Target, a bacterial GOLD domain-containing protein (possibly just one domain of it): MRKTVLLSLLMVFCSFEEGVEIVSLEHSDSCVVDVFKNSAKVDINVGPGVIHVIHHNAYLNCCLDDITLDIKMIGNIIEVYENEIVDEPCRCTCPFRVAFTIKVPSRGFYIMRIYTEGKLVYENGIFVP

Starting design, a helical minibinder of 78 residues: DEEFKKRLKEAMKNLKKVLEGFDSAEEAYDEFFEELLKGERYKAYGAAEKIFDKLEEAGDEEAYEKAAYLFNSIIQLQ

Folding the sequences together gives this model.
């Protein structure tokens, strides 16, 4: 069996610095109560080589079928993209709770940015021990 | 607002205690504290990197870890 996909993956990894990885993702299936209305509420906890994130109020289509994450790192900037999967969108948006864990390649200082459907909603500095 | 400032000052005090004995890190701490209070976030990040560079050079893993947790709690109060 030939591994043509392996060659494509190698070219992609040569184009981007390999090192960050989403190792877990959980999210609510329906709208949650939004006590923060006008600003992103993000809780961050760290451990050796890992960042645990809870984004309490990711505003997405009320009728979404799933939430997926894309992650990339440019220098010390970690970009997390929260994407909705929705076959038949509603006219409303509501907050969803999105919890995930990131594995990073080394200890040190990072800037984490969270984008929800392409819009920057959160940015902060994080030191990973 | 005033509760926020109290918690921030307590966390900064604890960070300073961890940095005692690391002279060049204490200098960077003063810069970090000053820039943080000014709201100059990216300058405060730069000073924080200097703190951790000095702790890493010293090889004190316990101080590095304690400072990292304190830094993160300080930044999240912002």
């Amino acid at each position: 069996m030939r591994k043509t996909v392996l060659l494509s993956l190698l070219m992609v990894f040569c184009s981007f610095e390999e090192g960050v990885e989403i190792v877990s993702l959980e999210h609510s299936d329906s709208c949650v109560v939004d006590v923060f209305k006008n600003s992103a509420k993000v809780d961050i906890n760290v451990g050796p080589g890992v960042i645990h994130v809870i984004h309490h109020n990711a505003y997405l289509n009320c009728c979404l079928d799933d939430i997926t994450l894309d992650i990339k790192m440019i220098g010390n900037i970690i970009e997390v993209y929260e994407n909705e999967i929705v076959d038949e969108p509603c006219r409303c948006t509501c907050p969803f709770r999105v919890a995930f864990t990131i594995k990073v390649p080394s200890r040190g200082f990072y800037i984490m940015r969270i984008y929800t459907e392409g819009k920057l909603v959160y940015e902060n500095g994080i030191f990973v021990p | 607002d005033e509760e926020f400032k109290k918690r921030l000052k307590e966390a900064m005090k604890n960070l300073k205690k961890v940095l005692e004995g690391f002279d060049s890190a204490e200098e960077a701490y003063d810069e970090f504290f000053e820039e943080l209070l000014k709201g100059e976030r990216y300058k405060a990040y730069g000073a924080a990197e200097k703190i951790f560079d000095k702790l890493e050079e010293a090889g004190d893993e316990e101080a590095y870890e304690k400072a990292a947790y304190l830094f993160n709690s300080i930044i999240q109060l912002q």

The site is mostly strand, formed by target residues V42 to G47, G108 to R113 and E123 to V128, with P48, R107 and P129 in adjoining loops. It offers nonpolar side chains such as F109 and F127, accessible backbone at I44, G125 and F127, and charges at R107 and E123. The binder meets it with helix 3, which carries R41 to E56, and helix 4, which carries E61 to Q76.

All structures and binding effects here come from computation, and none has been measured. Each variant makes one or more swaps in the binder and is compared with the template, the best design up to that point.

## Variant 1: positions 49, 61 and 65

With E49->W, E61->D and E65->D together, computed binding goes down. The tryptophan on helix 3 keeps the glutamate's contact with target F109 and also reaches target N76. On helix 4, D61 preserves the salt bridge to target R107, and position 65 still only grazes target P129. No lost contact explains the drop, and the three swaps cannot be separated here.

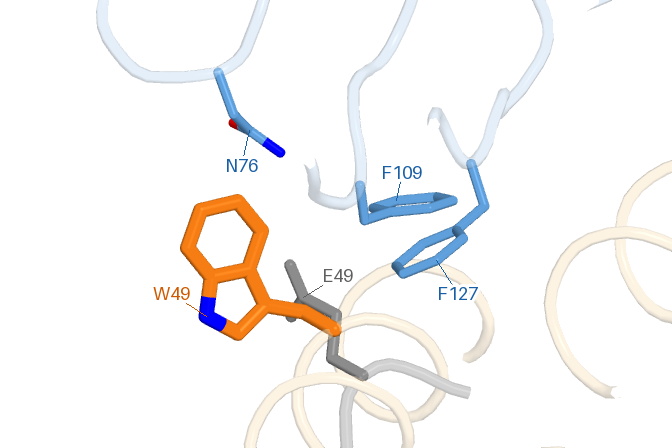
E49->W beside target N76, F109 and F127, with the old side chain in gray, the new one in orange and target residues in blue. These views use one predicted model apiece and draw its polar contacts as dashes; the text follows the consensus of the predictions, so the two can differ.

## Variant 2: position 49

E49->Q is predicted to be tolerated, with no real gain or loss. The glutamate lies against target F109, whereas the similarly sized but neutral glutamine only brushes F109 and N76. The negative charge appears to matter little here, and the template is unchanged.

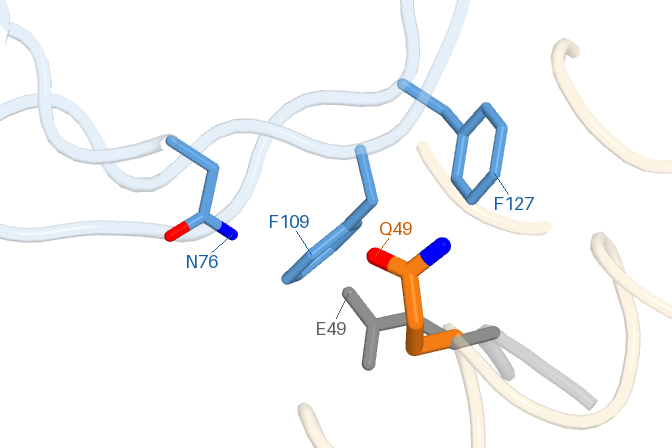
E49->Q with target N76, F109 and F127.

## Variant 3: positions 45 and 72

Combining Y45->F with N72->F makes the design far less likely to bind, by the model. In the template, binder Y45 rests on target F109, I111 and G125 and hydrogen bonds to N124 and the G125 backbone, while binder N72 bonds to the backbone of target F127. Phenylalanine side chains can make none of these bonds. That may explain the result, but the variant has no reliable placement to inspect.

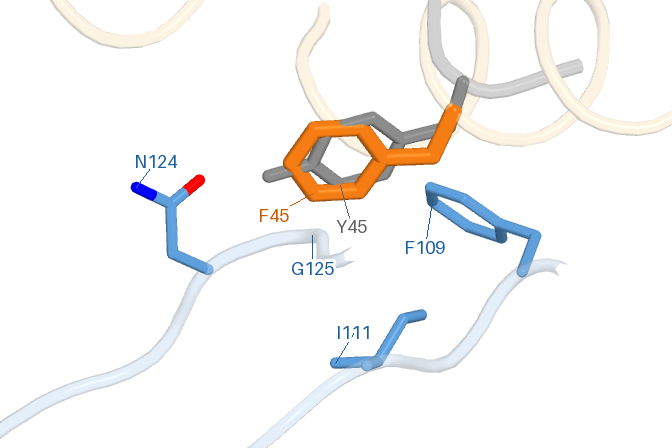
Y45->F with target F109, I111, N124 and G125.

## Variant 4: position 10

E10->K is superior by the score and enters the template. This helix 1 position has no lasting contact with the target as either residue. Elsewhere, binder F71 gains target I126, while binder R41 loses its bond to the target E123 backbone and Y42 leaves target I111. These shifts offer no clear explanation, though reversing a charge could act indirectly through the binder's fold or overall charge.

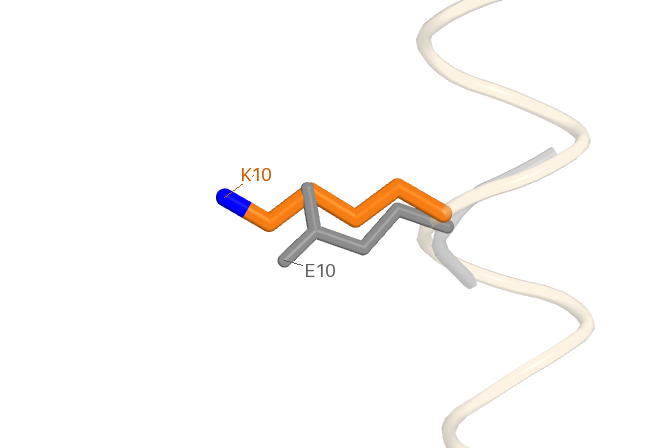
E10->K, with no target residue near enough to be drawn.

## Variant 5: positions 42 and 75

The pair Y42->E and I75->F is predicted to be damaging. Binder Y42 hydrogen bonds to target E123. Its replacement forms a salt bridge with target R113 but also puts a negative charge next to E123, and the salt bridge from binder R41 to E123 disappears. At 75, phenylalanine exchanges packing on target N124 for F109 and G125, and bonds to N124 through its backbone. Charge repulsion is a plausible cost, though either swap could be responsible.

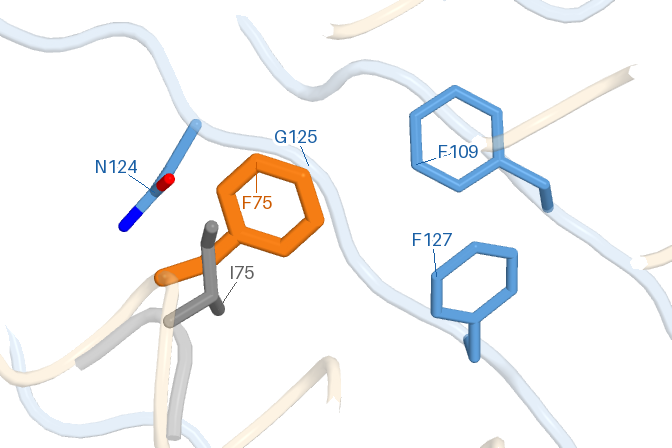
I75->F with target F109, N124, G125 and F127.

## Variant 6: position 64

Computed binding goes down with Y64->V. The helix 4 tyrosine spans target R107 and F127, while valine reaches only F127. The salt bridge between binder E56 and R107 also goes, which suggests that the large ring helps hold the flexible arginine where its partners can reach it.

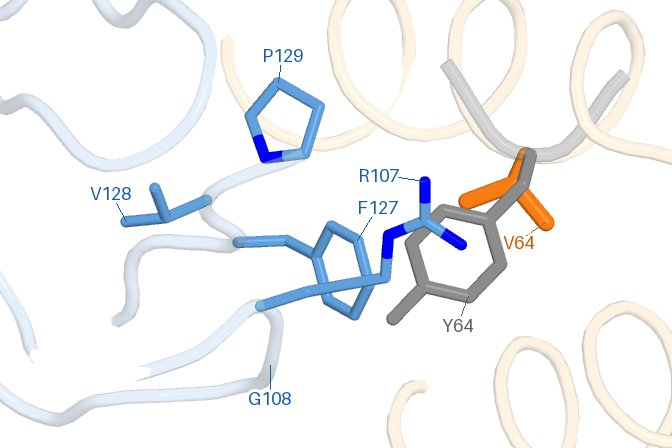
Y64->V with target R107, F127 and P129.

## Variant 7: position 45

Y45->F on its own is inferior by the score. The ring still lies on target F109 and G125 and adds I111, but without the hydroxyl the hydrogen bonds to N124 and the G125 backbone are gone. Packing alone apparently cannot replace them. The loss is smaller than in variant 3, hinting that N72->F added to the harm there, although the templates differ at position 10.

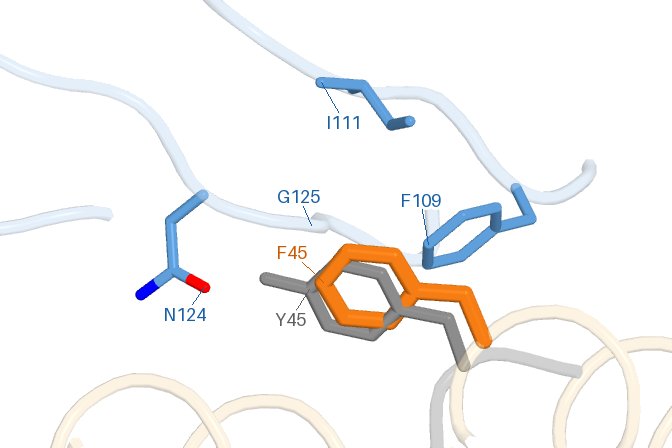
Y45->F with target F109, I111, N124 and G125.

## Variant 8: position 61

E61->D is predicted to be advantageous, and the template now carries K10 and D61. Both acids form a salt bridge with target R107. Binder E49 gains contact with target F127 as N72 stops packing on it. Aspartate is shorter and may give up less freedom in making the same bridge, though the contacts do not settle this. The result points to the other two swaps as the likelier trouble in variant 1.

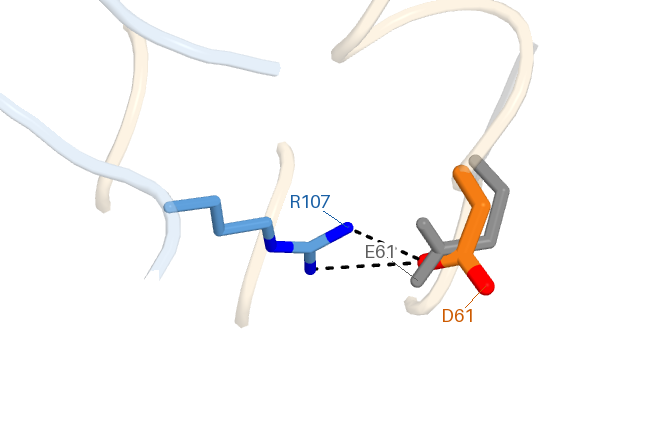
E61->D with target R107.

## Variant 9: positions 56, 68 and 71

Under E56->Q, A68->E and F71->Q, computed binding falls steeply. The model finds no dependable complex, so only the old contacts can be read. Binder E56 pairs with target R107, A68 sits against target F127 and P129, and F71 covers target F109, I126 and F127. Neutralizing a salt bridge and putting two polar side chains on a nonpolar surface could each contribute.

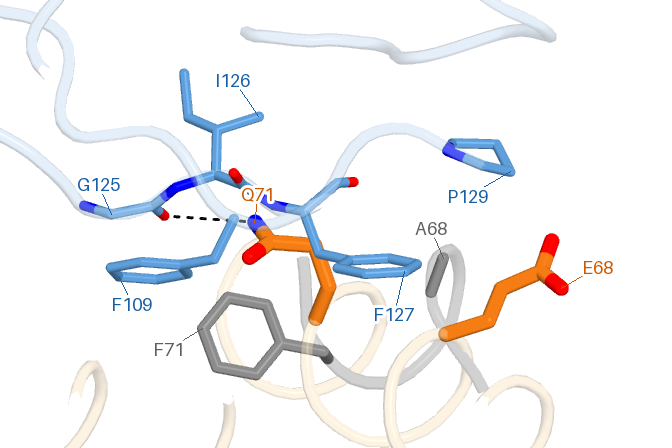
F71->Q and A68->E with target F109, I126, F127 and P129.

## Variant 10: position 45

Y45->H leaves the design much less likely to bind, by the model. Histidine keeps the contact with target F109 and a hydrogen bond to N124, but neither packs on G125 nor bonds to its backbone. Since phenylalanine retains the G125 packing and loses less, reaching this glycine seems more important than bonding to N124. Glycine has no side chain, so a long aromatic residue can lie close against the strand.

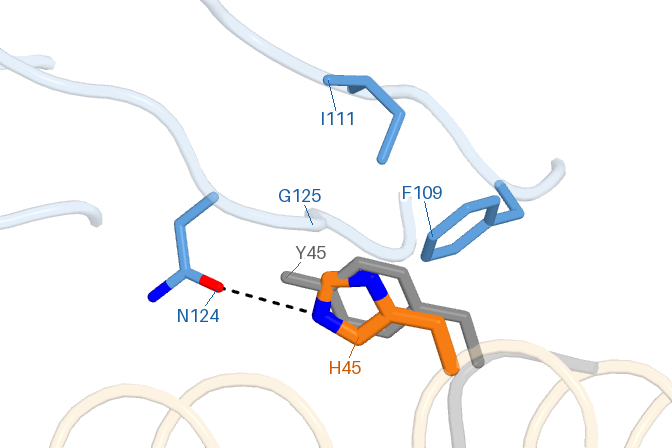
Y45->H with target F109, I111, N124 and G125.

## Variant 11: positions 45, 56 and 68

Y45->N, E56->Q and A68->M together are far inferior by the score, and the binder's position becomes uncertain. Asparagine is probably too short to reproduce the tyrosine's contacts with target F109 and G125. Glutamine lacks the charge that pairs with target R107, and methionine adds bulk where alanine meets target F127 and P129. Their separate shares are unknown.

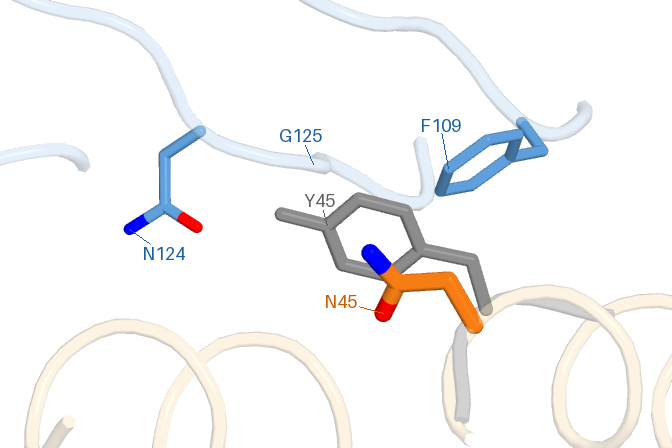
Y45->N, laid onto the template's pose, with target F109, N124 and G125.

## Variant 12: position 42

With Y42->T, computed binding goes down. The helix 3 tyrosine hydrogen bonds to target E123, but threonine makes no sustained contact with the target. Both have a hydroxyl, so the difference is probably reach. Binder Y69 also slips off target P129.

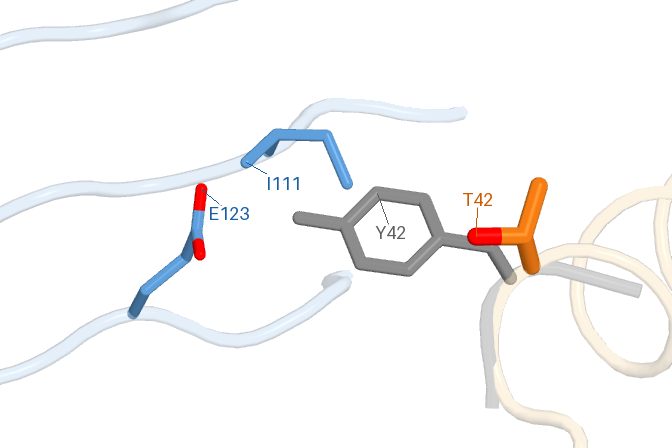
Y42->T with target I111 and E123.

## Variant 13: positions 42, 68 and 76

The set Y42->R, A68->E and Q76->E is predicted to be severely damaging, and no trustworthy arrangement of the complex emerges. Arginine could in principle pair with target E123, as the tyrosine does, but target R113 is also nearby. E68 brings a charge to target F127 and P129, as in variant 9. E76 lacks the amide with which binder Q76 can donate a hydrogen bond to the target I44 backbone. Any of these might contribute.

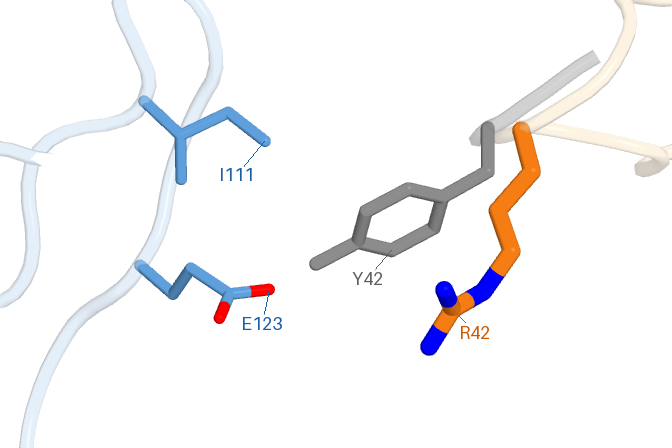
Y42->R, laid onto the template's pose, with target I111 and E123.

## Variant 14: positions 69 and 75

Y69->R with I75->M makes the design more likely to bind, by the model, and both join the template. On helix 4, arginine gives up the tyrosine's contact with target P129, stays on V46 and adds a hydrogen bond to the V46 backbone. M75 bonds through its own backbone to target N124, on which isoleucine only packed. Binder Y45, F71 and N72 gain target I111, G125 and I126 respectively, though Y45 loses its bond to N124 and N72 leaves V46. The pair may seat the helix better along the strands, but neither swap can be credited alone.

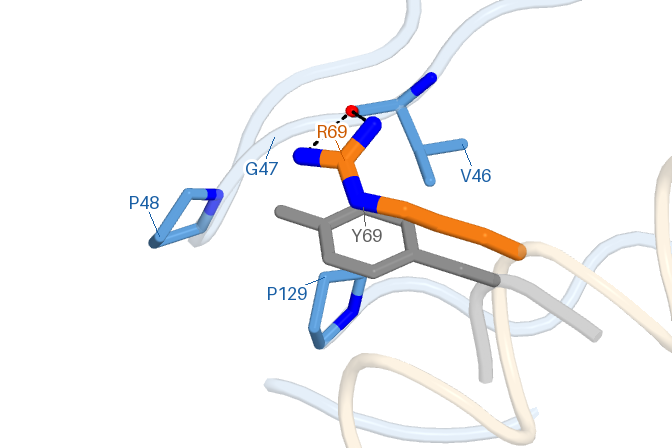
Y69->R with target V46, G47, P48 and P129.

## Variant 15: positions 49, 69 and 71

Computed binding goes up with E49->I, R69->Y and F71->Y, and this becomes the template. Isoleucine meets the same target rings as glutamate, F109 and F127, with a fully nonpolar side chain. The restored Y69 trades the V46 backbone bond for renewed packing on target P129. Y71 leaves target F109, stays on G125, I126 and F127, and gains a hydrogen bond to the G125 backbone. That bond and the better match at 49 are plausible reasons, but the gain belongs to the three together.

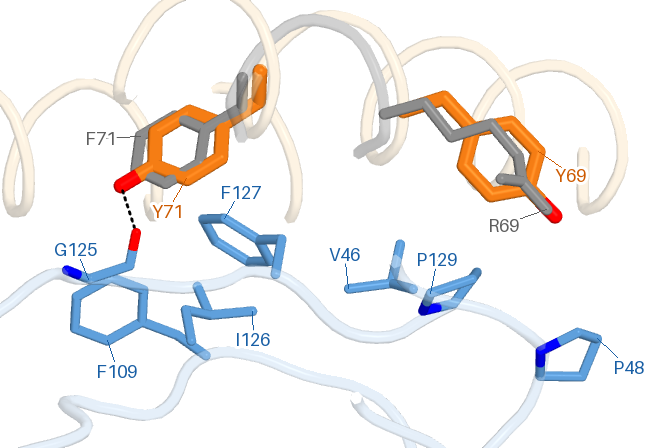
F71->Y and R69->Y with target V46, G125, I126, F127 and P129.

## Variant 16: position 68

A68->S leaves computed binding about level, so the template keeps alanine. Serine sits against target F127 and P129 just as alanine does. The spot seems to accept a hydroxyl on a side chain this small.

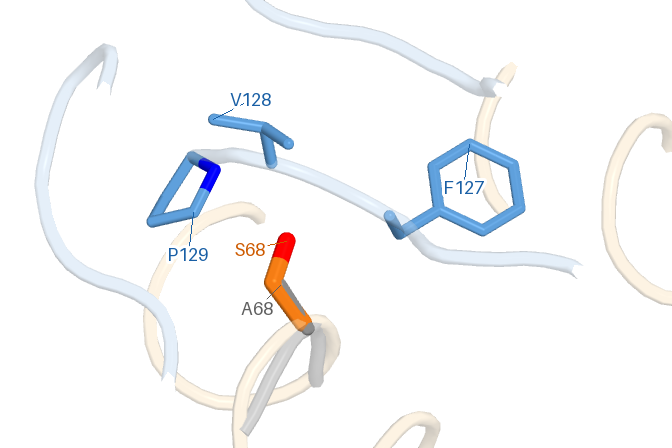
A68->S with target F127, V128 and P129.

## Variant 17: position 45

Y45->T is predicted to be highly damaging. Threonine still touches target F109 but loses both the packing and the backbone bond at G125. Binder Y71 loses its hold on G125 too, and Y42 no longer bonds to target E123. This suggests that the full length of Y45 supports the neighboring contacts as well as its own.

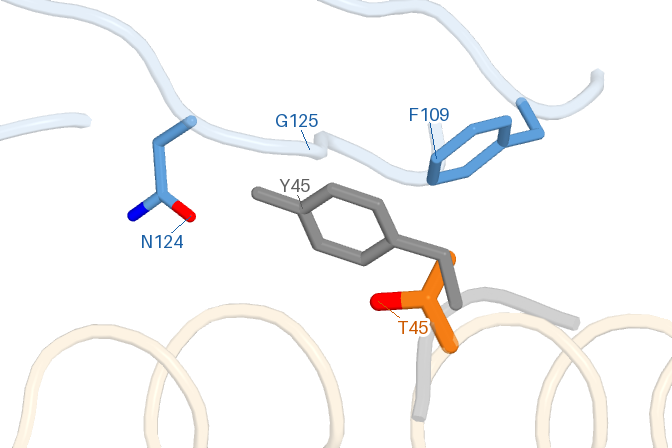
Y45->T with target F109, N124 and G125.

## Variant 18: positions 42, 56 and 68

With Y42->Q, E56->A and A68->R, the design is markedly inferior by the score. Q42 preserves the hydrogen bond to target E123, and R68 still contacts target F127 and P129. A56 loses the salt bridge to target R107, binder D61 and Y64 also let go of R107, and I49 leaves F127. The damage thus appears to center on R107, whether from removing an acid, crowding in a second arginine, or both.

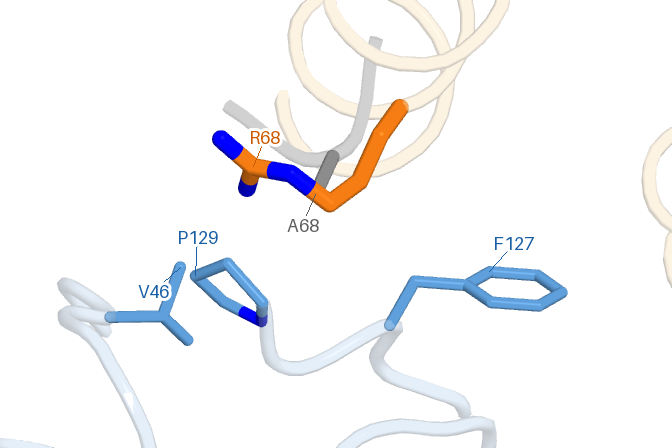
A68->R with target V46, F127 and P129.

## Variant 19: positions 56 and 76

E56->T plus Q76->H makes the design less likely to bind, by the model, and the template stays. Threonine only skims target R107, where glutamate forms a salt bridge. Histidine still packs on target I44 but exchanges the bond to its backbone for bonds to target Y122 and N124. Binder Y45 also regains its bond to N124. The new bonds apparently do not offset the losses, though the two swaps are not separated.

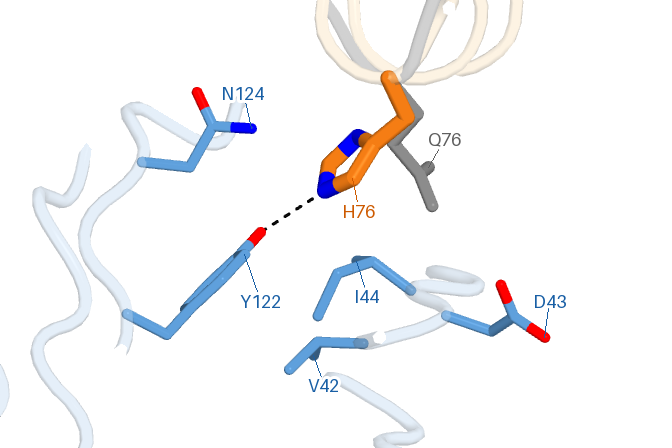
Q76->H with target I44, Y122 and N124.

## The resulting design

The best design overall is variant 15: DEEFKKRLKKAMKNLKKVLEGFDSAEEAYDEFFEELLKGERYKAYGAAIKIFDKLEEAGDDEAYEKAAYLYNSIMQLQ

It differs from the start by E10->K, E49->I, E61->D, F71->Y and I75->M. Its computed binding is far higher than that of the starting design, and its interface is modelled with confidence.

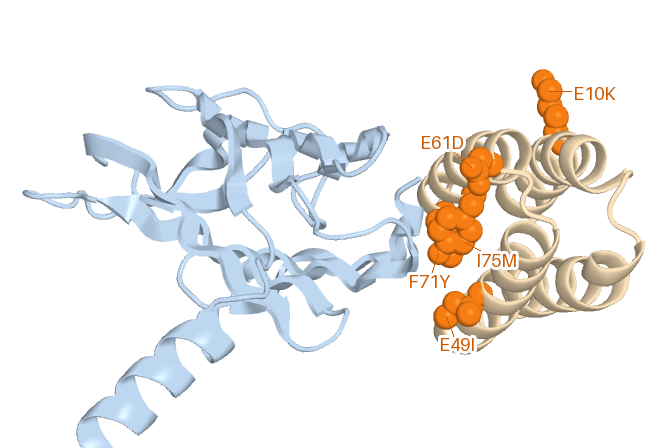
The whole final complex, with the target in pale blue, the binder in pale orange and side chains that differ from the start as orange spheres.

## What this target wants

The predictions favor a binder that packs along the target strand from E123 to F127 and hydrogen bonds to its backbone. The clearest preference is for tyrosine at binder position 45, lying over target F109 and G125 and bonding to the G125 backbone. Phenylalanine lowers computed binding, and histidine or threonine lowers it sharply. Position 42 favors tyrosine, which reaches target E123, over the short threonine. Binder Y71, N72, M75 and Q76 add hydrogen bonds at target G125, F127, N124 and I44 respectively, although none is tested alone.

Around target F109, F127, V46 and P129, the favored design presents nonpolar surfaces from I49, F52, A68, Y69 and Y71. Position 68 takes alanine or serine, and every variant with a larger residue there fares far worse, always alongside other swaps. At target R107, the predictions favor acids at binder positions 56 and 61, with aspartate preferred at 61, and a large ring at 64. Away from the site, they prefer lysine to glutamate at position 10, for unclear reasons.

The changes to avoid, by the model, are shortening the tyrosines at 42, 45 and 64 or removing the hydroxyl at 45. With less certainty, the predictions also argue against losing the acid at 56, placing an acid beside target E123, and putting bulk or charge at 68.